Interviewer: What is the target, and where does the binder sit?

Designer: The target is a bacterial M52 peptidase. An 89-residue minibinder lays its second and third helices against a mostly helical site, where hydrophobic side chains lie among polar and charged ones. All structures and binding effects here come from computation rather than measurement.

Interviewer: The target sequence is: MTAGVVIIGMGNPLLSDDGVGIAVARAVAERLRHRKDLELLELHTGGIRLMEAMAGYRQAVVVDAMLSGAPAGTVKRFNATDFVTTKNTFSSHDTDFATAYDLGRLVGVPLPELVSFWGIEALEIDLFGERFSDGVAAALPGAVNRIVDEIVNGRAA

The starting binder is: MPEAVRRSVALVERARREYEREHGPLTSTEDMAFRIMLGVLARIDATADTKDPAEKAENRRLFLGAWSLLEGITGLELPFPPEFYRMLQ

A model of the two together, with the target as the first chain:
């Protein structure tokens, strides 16, 4: 049975800050473990695979690292219709997520009406390690709180 | 159905059969990529006479997205007929 909400953490937990999306997604799922309609998924690739992973849910929340030049630990929310280029949401050969979503809808994939992306600015993504940089680690509790709030209280129109 | 669209559909269907012969049954992701391309061609066929610039731009965006997804998943760079590209203009 497909749950109502899917939390999707993107990245690789073995590569320092590149694991931040997965860590946040895990913490959100743990905070909300009482919810029977919520599932956690962990992915390394975006594009069509990300679109396929959210099929059948009412809501999808995607968490990933960003490399945008903002200070490490910056947390930003994007709508699905924004042109999102977070670290793991696309491969070199994929279309942007907004187009992938529209293409899925075109062929009858039951995609969620509510899709949000949460980006966390990373400092270090190329070294083996399970520890986060200080700025990223400091941002985790706030990111988790904001995402839990979105799931529990809904998204403002 | 415009002849350029018919030829484009046939191209995609042949490529799918040849891909399956070479690589075995399609994965779910490969199947989705082919289905998406065919779905976009069906949309373009249904709107073939449009003069609306927004609808034409949307058809181009969806086609390029479908093309990129299929190429990225399978490596195929399908040679759509020149007439088809002119139709998308």
């Amino acid at each position: 049975m497909t749950a109502g909400v899917v939390i999707i953490g993107m990245g690789n937990p073995l590569l320092s800050d590149d694991g931040v999306g997965i860590a946040v997604a895990r913490a959100v799922a743990e905070r909300l473990r009482h919810r029977k309609d919520l599932e956690l998924l962990e992915l390394h690739t975006g594009g069509i695979r990300l679109m396929e992973a959210m099929a059948g849910y009412r809501q999808a929340v995607v968490v990933d690292a960003m490399l945008s030049g903002a200070p490490a630990g910056t947390v930003k929310r994007f709508n699905a219709t924004d042109f999102v280029t977070t670290k793991n949401t696309f491969s070199s050969h994929d279309t942007d997520f907004a187009t992938a979503y529209d293409l899925g809808r075109l062929v009858g994939v039951p995609l969620p009406e509510l899709v949000s992306f949460w980006g966390i600015e990373a400092l270090e993504i190329d070294l083996f390690g399970e520890r986060f940089s200080d700025g990223v680690a400091a941002a985790l509790p706030g990111a988790v709180n904001r995402i839990v709030d979105e799931i529990v209280n809904g998204r403002a129109a | 159905m415009p002849e350029a669209v018919r030829r484009s559909v046939a191209l995609v269907e042949r490529a799918r059969r040849e891909y399956e012969r070479e690589h075995g049954p399609l994965t779910s992701t490969e199947d989705m990529a082919f289905r998406i391309m065919l779905g976009v061609l069906a949309r373009i066929d249904a709107t073939a006479d449009t003069k609306d610039p927004a609808e034409k731009a949307e058809n181009r965006r969806l086609f390029l997205g479908a093309w990129s997804l299929l190429e990225g998943i399978t490596g195929l760079e399908l040679p759509f007929p020149p007439e088809f590209y002119r139709m998308l203009q």

Each variant is compared with the template, the best design so far. What does M32L, in the binder's second helix, do?

Designer: It is expected to enhance affinity greatly, and it becomes the template. Met32 rests against the target's Ile48, Glu52 and Val109, while leucine meets Ile48, Met51 and Glu52. Leucine is branched and less flexible, so it may fill this largely hydrophobic spot while giving up less freedom of motion.

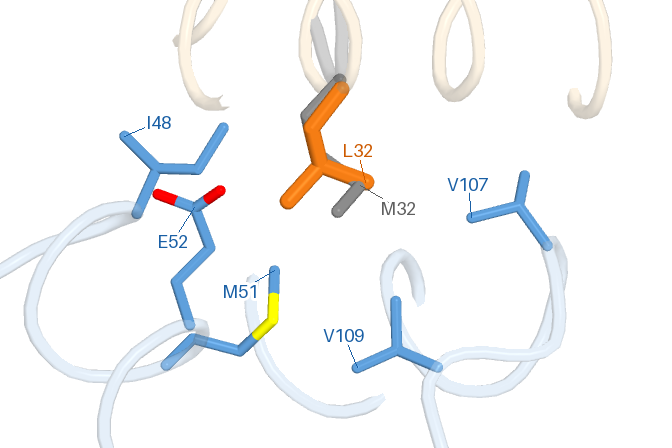
M32L beside target Ile48, Met51, Glu52, Val107 and Val109, with the old side chain gray, the new one orange and target residues blue. Throughout, dashed lines are the polar contacts of just the one model drawn; some don't hold up in repeat predictions, and the text doesn't count them.

Interviewer: What about T29K, a turn earlier in that helix?

Designer: This mutation is expected to hurt badly, so Thr29 stays. Threonine touches the target's Ile48 and hydrogen bonds to Glu52, whereas the lysine variant cannot be placed reliably. Lysine might seem a natural partner for glutamate, but a short polar side chain probably fits better here.

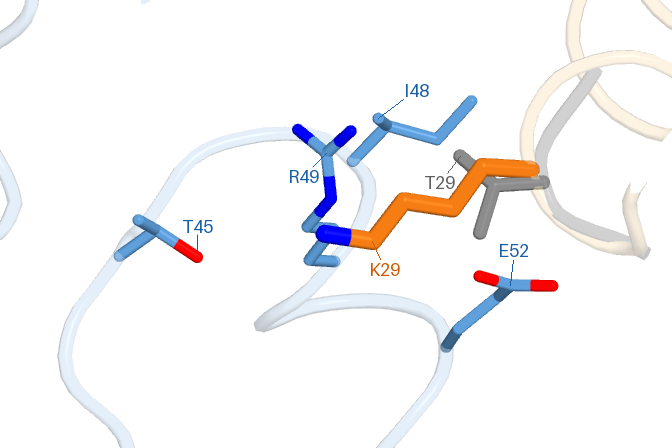
T29K overlaid on the template's pose, with target Thr45, Ile48, Arg49 and Glu52.

Interviewer: How does R61H, in the third helix, fare?

Designer: It is expected to reduce affinity and is dropped. Arg61 forms a hydrogen bond with the target's Thr99 and a salt bridge with Asp102. Histidine, shorter and mostly neutral, keeps only the hydrogen bond. The binder's Gly65 backbone gains a bond to target Thr95, and its Glu58 no longer sits near the like-charged Asp102, but these changes apparently do not repay the lost salt bridge.

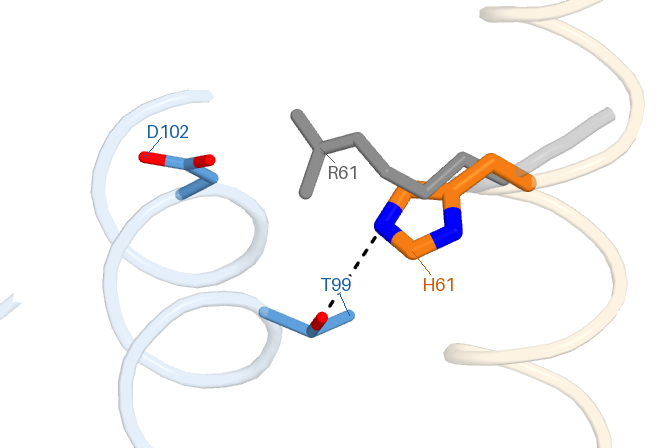
R61H with target Thr99 and Asp102.

Interviewer: And W67K, in the same helix?

Designer: That is expected to help, and it joins M32L in the template. Neither tryptophan nor lysine makes lasting contact with the target, so the contacts do not explain the gain. Lysine may simply suit a position facing water.

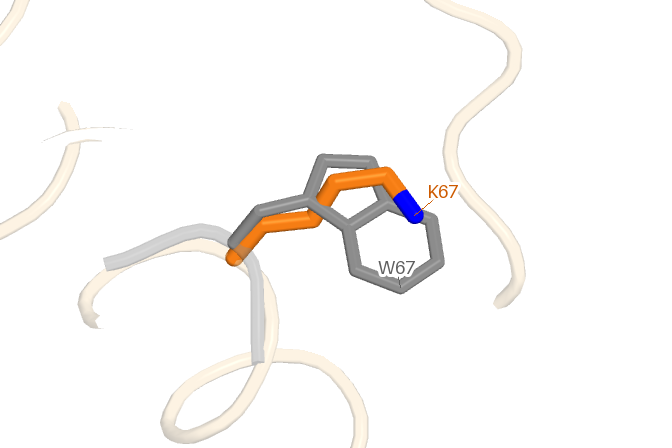
W67K, with no target residue near enough to be drawn.

Interviewer: What happens next door with A66L?

Designer: It is expected to reduce affinity sharply, and the template keeps alanine. Ala66 sits against the target's Leu103, and with leucine there is no dependable prediction of how the binder docks. Leucine's shape may be hard to accommodate there.

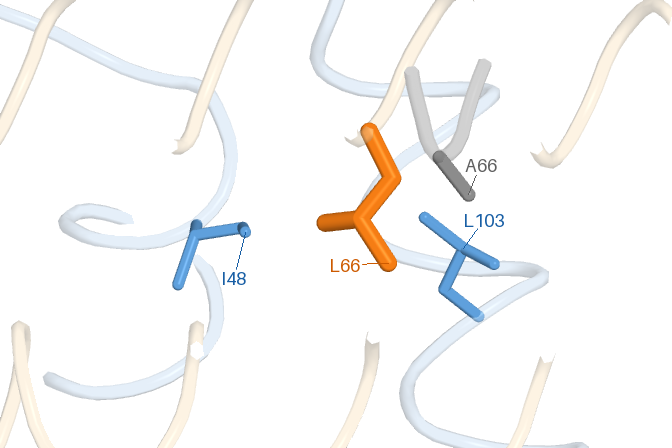
A66L with target Ile48 and Leu103.

Interviewer: And A66I?

Designer: Predicted affinity is about unchanged, so Ala66 remains. Isoleucine keeps the contact with target Leu103, and the binder's Thr29 picks up one with target Arg49. Since isoleucine is as large as leucine, bulk alone cannot explain the previous result. Where the side chain branches probably matters.

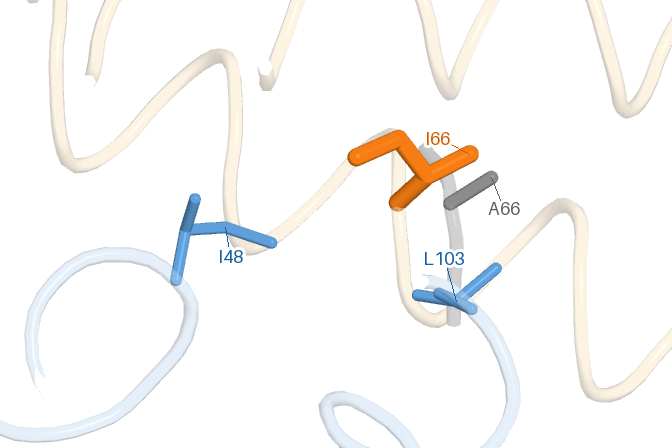
A66I with target Ile48 and Leu103.

Interviewer: Back in the second helix, what does L32K do?

Designer: Lysine is expected to hurt a great deal and is not kept. In this template Leu32 contacts the target's Ile48, Met51, Glu52 and Val109. Lysine retains only Val109, and the binder's Ser28 loses its hydrogen bond to Glu52. A charge is probably costly to bury in this patch, even with a glutamate nearby.

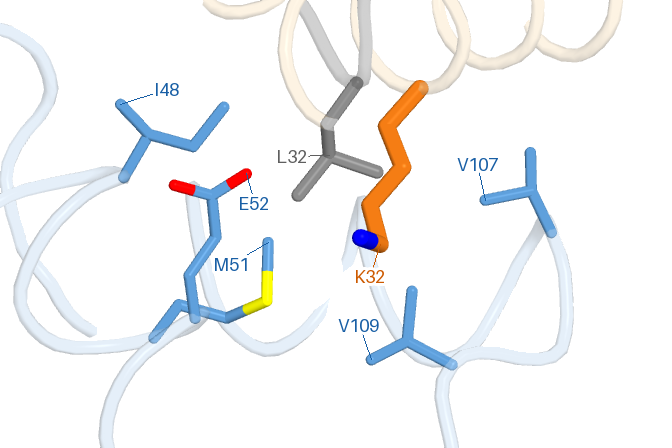
L32K among target Ile48, Met51, Glu52, Val107 and Val109.

Interviewer: How about L32V?

Designer: It too is expected to reduce affinity greatly, leaving Leu32 in place. Valine only grazes the target's Ile48, Met51 and Glu52, where leucine fits closely. It is hydrophobic but one carbon shorter, which suggests that this position needs reach as well.

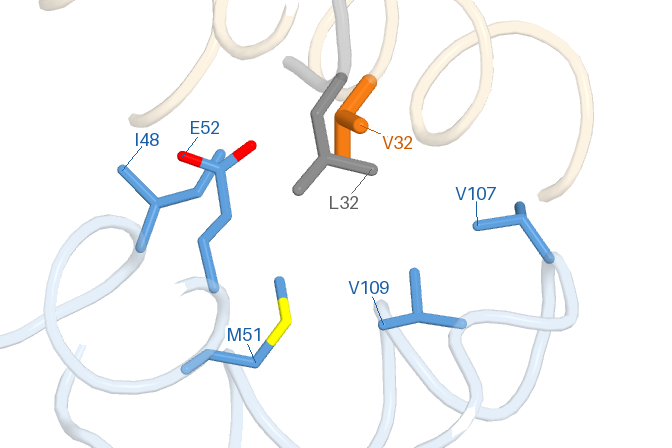
L32V among target Ile48, Met51, Glu52, Val107 and Val109.

Interviewer: What is the prediction for R61N?

Designer: Asparagine is expected to hurt, so the template stands. Arginine's links to target Thr99 and Asp102 both disappear, and the new side chain finds no stable partner on the target. Although it can form hydrogen bonds, it is probably too short to span the gap.

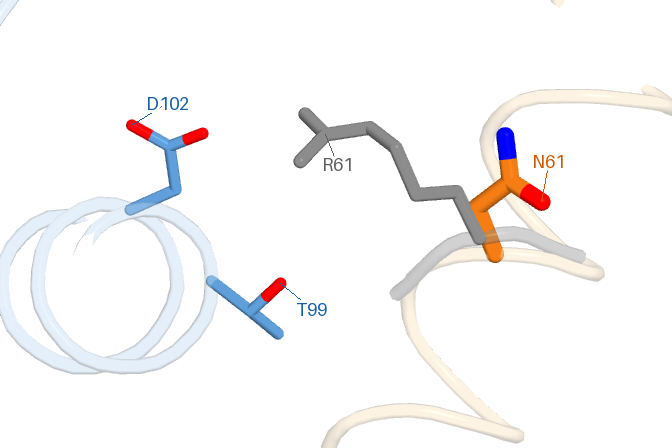
R61N with target Thr99 and Asp102.

Interviewer: And reversing the charge with R61E?

Designer: That is expected to reduce affinity as well, and Arg61 stays. Glutamate holds neither Thr99 nor Asp102, and the binder's Leu69 shifts from target Ile48 to Leu103. As with histidine and asparagine, the binder's Glu58 is no longer close to Asp102, yet the variant falls behind. The missing salt bridge is the likeliest common cause.

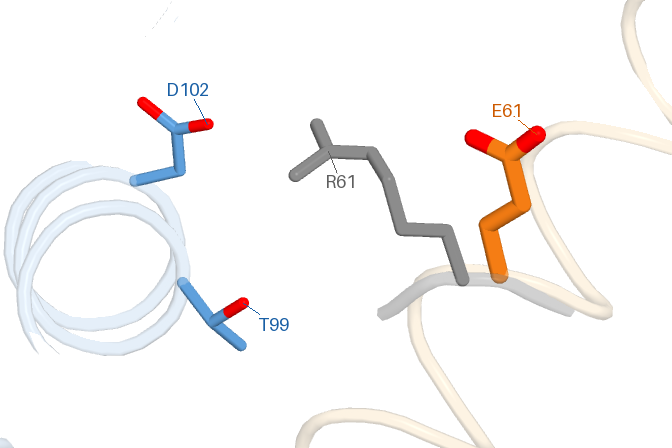
R61E with target Thr99 and Asp102.

Interviewer: What does A33I do in the second helix?

Designer: It is expected to make little difference and is not carried forward. Alanine and isoleucine both merely brush the target's Ile48. Elsewhere, binder Thr29 gains packing against target Glu52, while Ser28 loses its bond to that residue and Leu32 loses contact with target Met51. The added bulk seems to buy nothing overall.

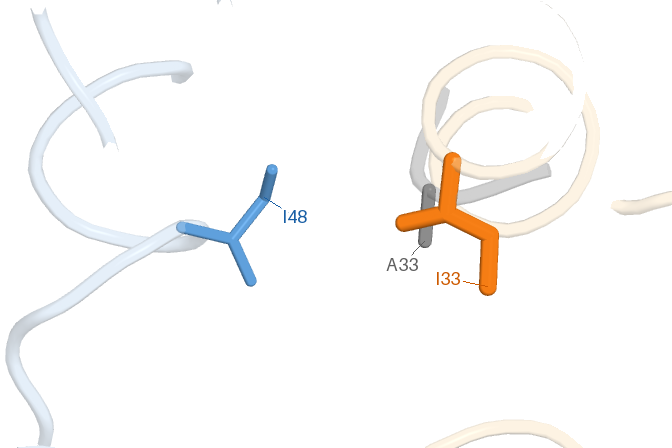
A33I with target Ile48.

Interviewer: And R35V, two residues along?

Designer: Binding is expected to stay much the same, so the template keeps Arg35. Arginine bonds to the backbone of target Val107 in the starting design, but hardly reaches that residue in this template. Valine settles against Val107, apparently trading one modest contact for another.

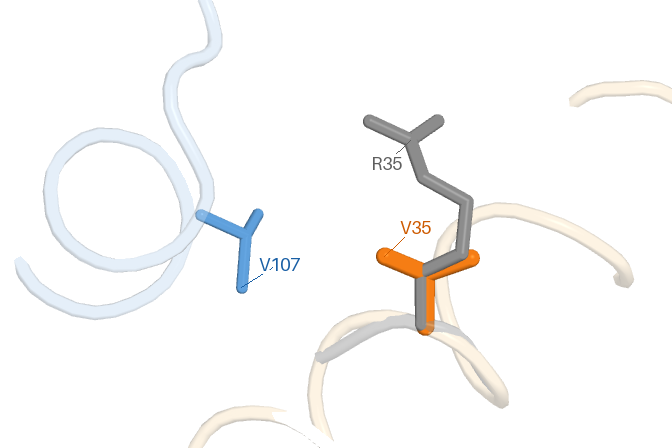
R35V with target Val107.

Interviewer: What about L69Q, in the third helix?

Designer: Glutamine is expected to enhance affinity, and this variant becomes the template. Leu69 lies against the target's Ile48 and Thr95. Gln69 lies against Gly47 and Ile48 and adds a hydrogen bond to the Ile48 backbone. Meanwhile the binder's Ile36 gains contact with Ile48, and Thr29 loses it. Glutamine probably suits this spot because its carbon stem preserves packing while its amide satisfies a backbone group where a loop meets a helix.

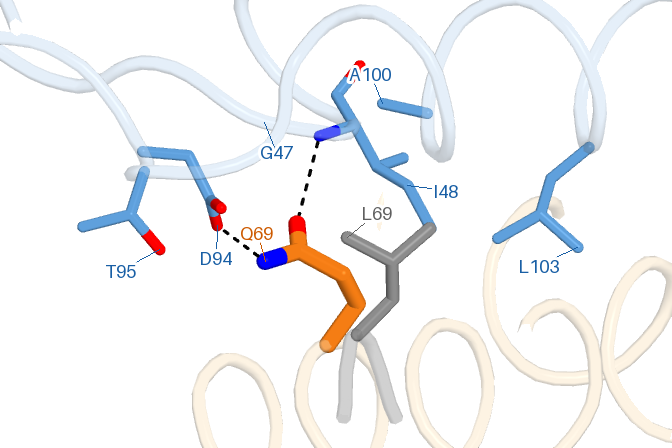
L69Q with target Gly47, Ile48, Asp94, Thr95, Ala100 and Leu103.

Interviewer: How does Q69H compare?

Designer: It is expected to hurt, so Gln69 is retained. Histidine touches target Ile48 and Arg49 but lacks the backbone bond. The binder's Ser28 also loses its bond to Glu52, and Leu32 loses Ile48 and Met51. Binder Arg35 gains a bond to the Val107 backbone and Arg61 gains packing against Thr99, seemingly too little to compensate. The rigid ring may be unable to reproduce the amide's geometry.

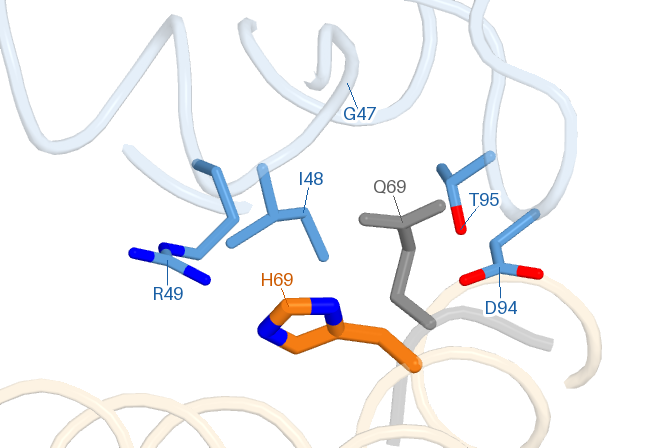
Q69H with target Gly47, Ile48, Arg49, Asp94 and Thr95.

Interviewer: What does L32V do with Gln69 present?

Designer: It is again expected to reduce affinity, though less severely, and is set aside. Leucine's close fit with target Ile48, Met51 and Glu52 gives way to glancing contact, while binder Arg35 gains a bond to the target's Val107 backbone. A loss on two templates supports the idea that valine is too short.

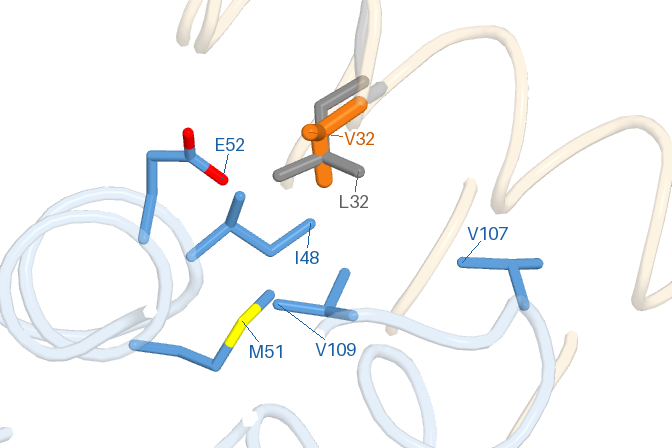
L32V in the Gln69 template, with target Ile48, Met51, Glu52, Val107 and Val109.

Interviewer: Which design comes out best overall?

Designer: The one carrying M32L, W67K and L69Q. It is expected to bind far better than the starting design, and its interface is predicted with confidence.

Its sequence is: MPEAVRRSVALVERARREYEREHGPLTSTEDLAFRIMLGVLARIDATADTKDPAEKAENRRLFLGAKSQLEGITGLELPFPPEFYRMLQ

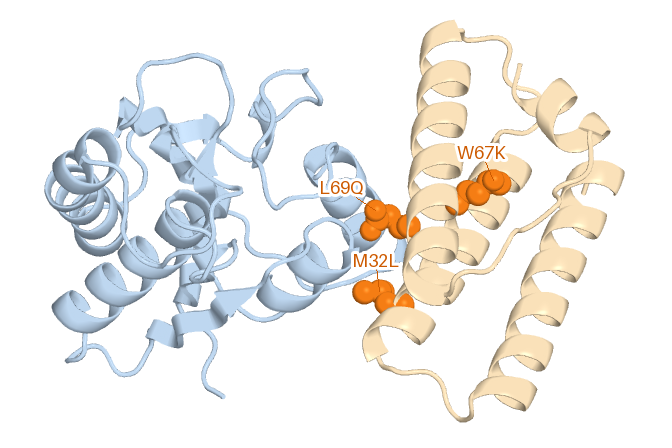
The whole final complex, with the target pale blue, the binder pale orange and the side chains changed by M32L, W67K and L69Q as orange spheres.

Interviewer: So what does this target want from a binder?

Designer: The predictions favor a closely fitted hydrophobic center with well-placed polar contacts around it. On the binder, that means leucine at 32 to reach target Ile48, Met51 and Glu52, glutamine at 69 to bond to the Ile48 backbone, and arginine at 61 to engage Thr99 and Asp102. The binder's small Ser28 and Thr29 supply hydrogen bonds to Glu52. Its Ile36, Val40, Arg43, Leu62 and Ile73 together cover target Ile48, Leu103, Leu106 and Val107, although no variant tests them.

The predictions disfavor lysine at binder positions 29 and 32, valine at 32, leucine at 66, histidine in place of Gln69, and replacements that give up the Arg61 salt bridge. They tolerate isoleucine at 33 or 66 and valine at 35 without a clear gain, and away from the contact surface they favor lysine over tryptophan at 67.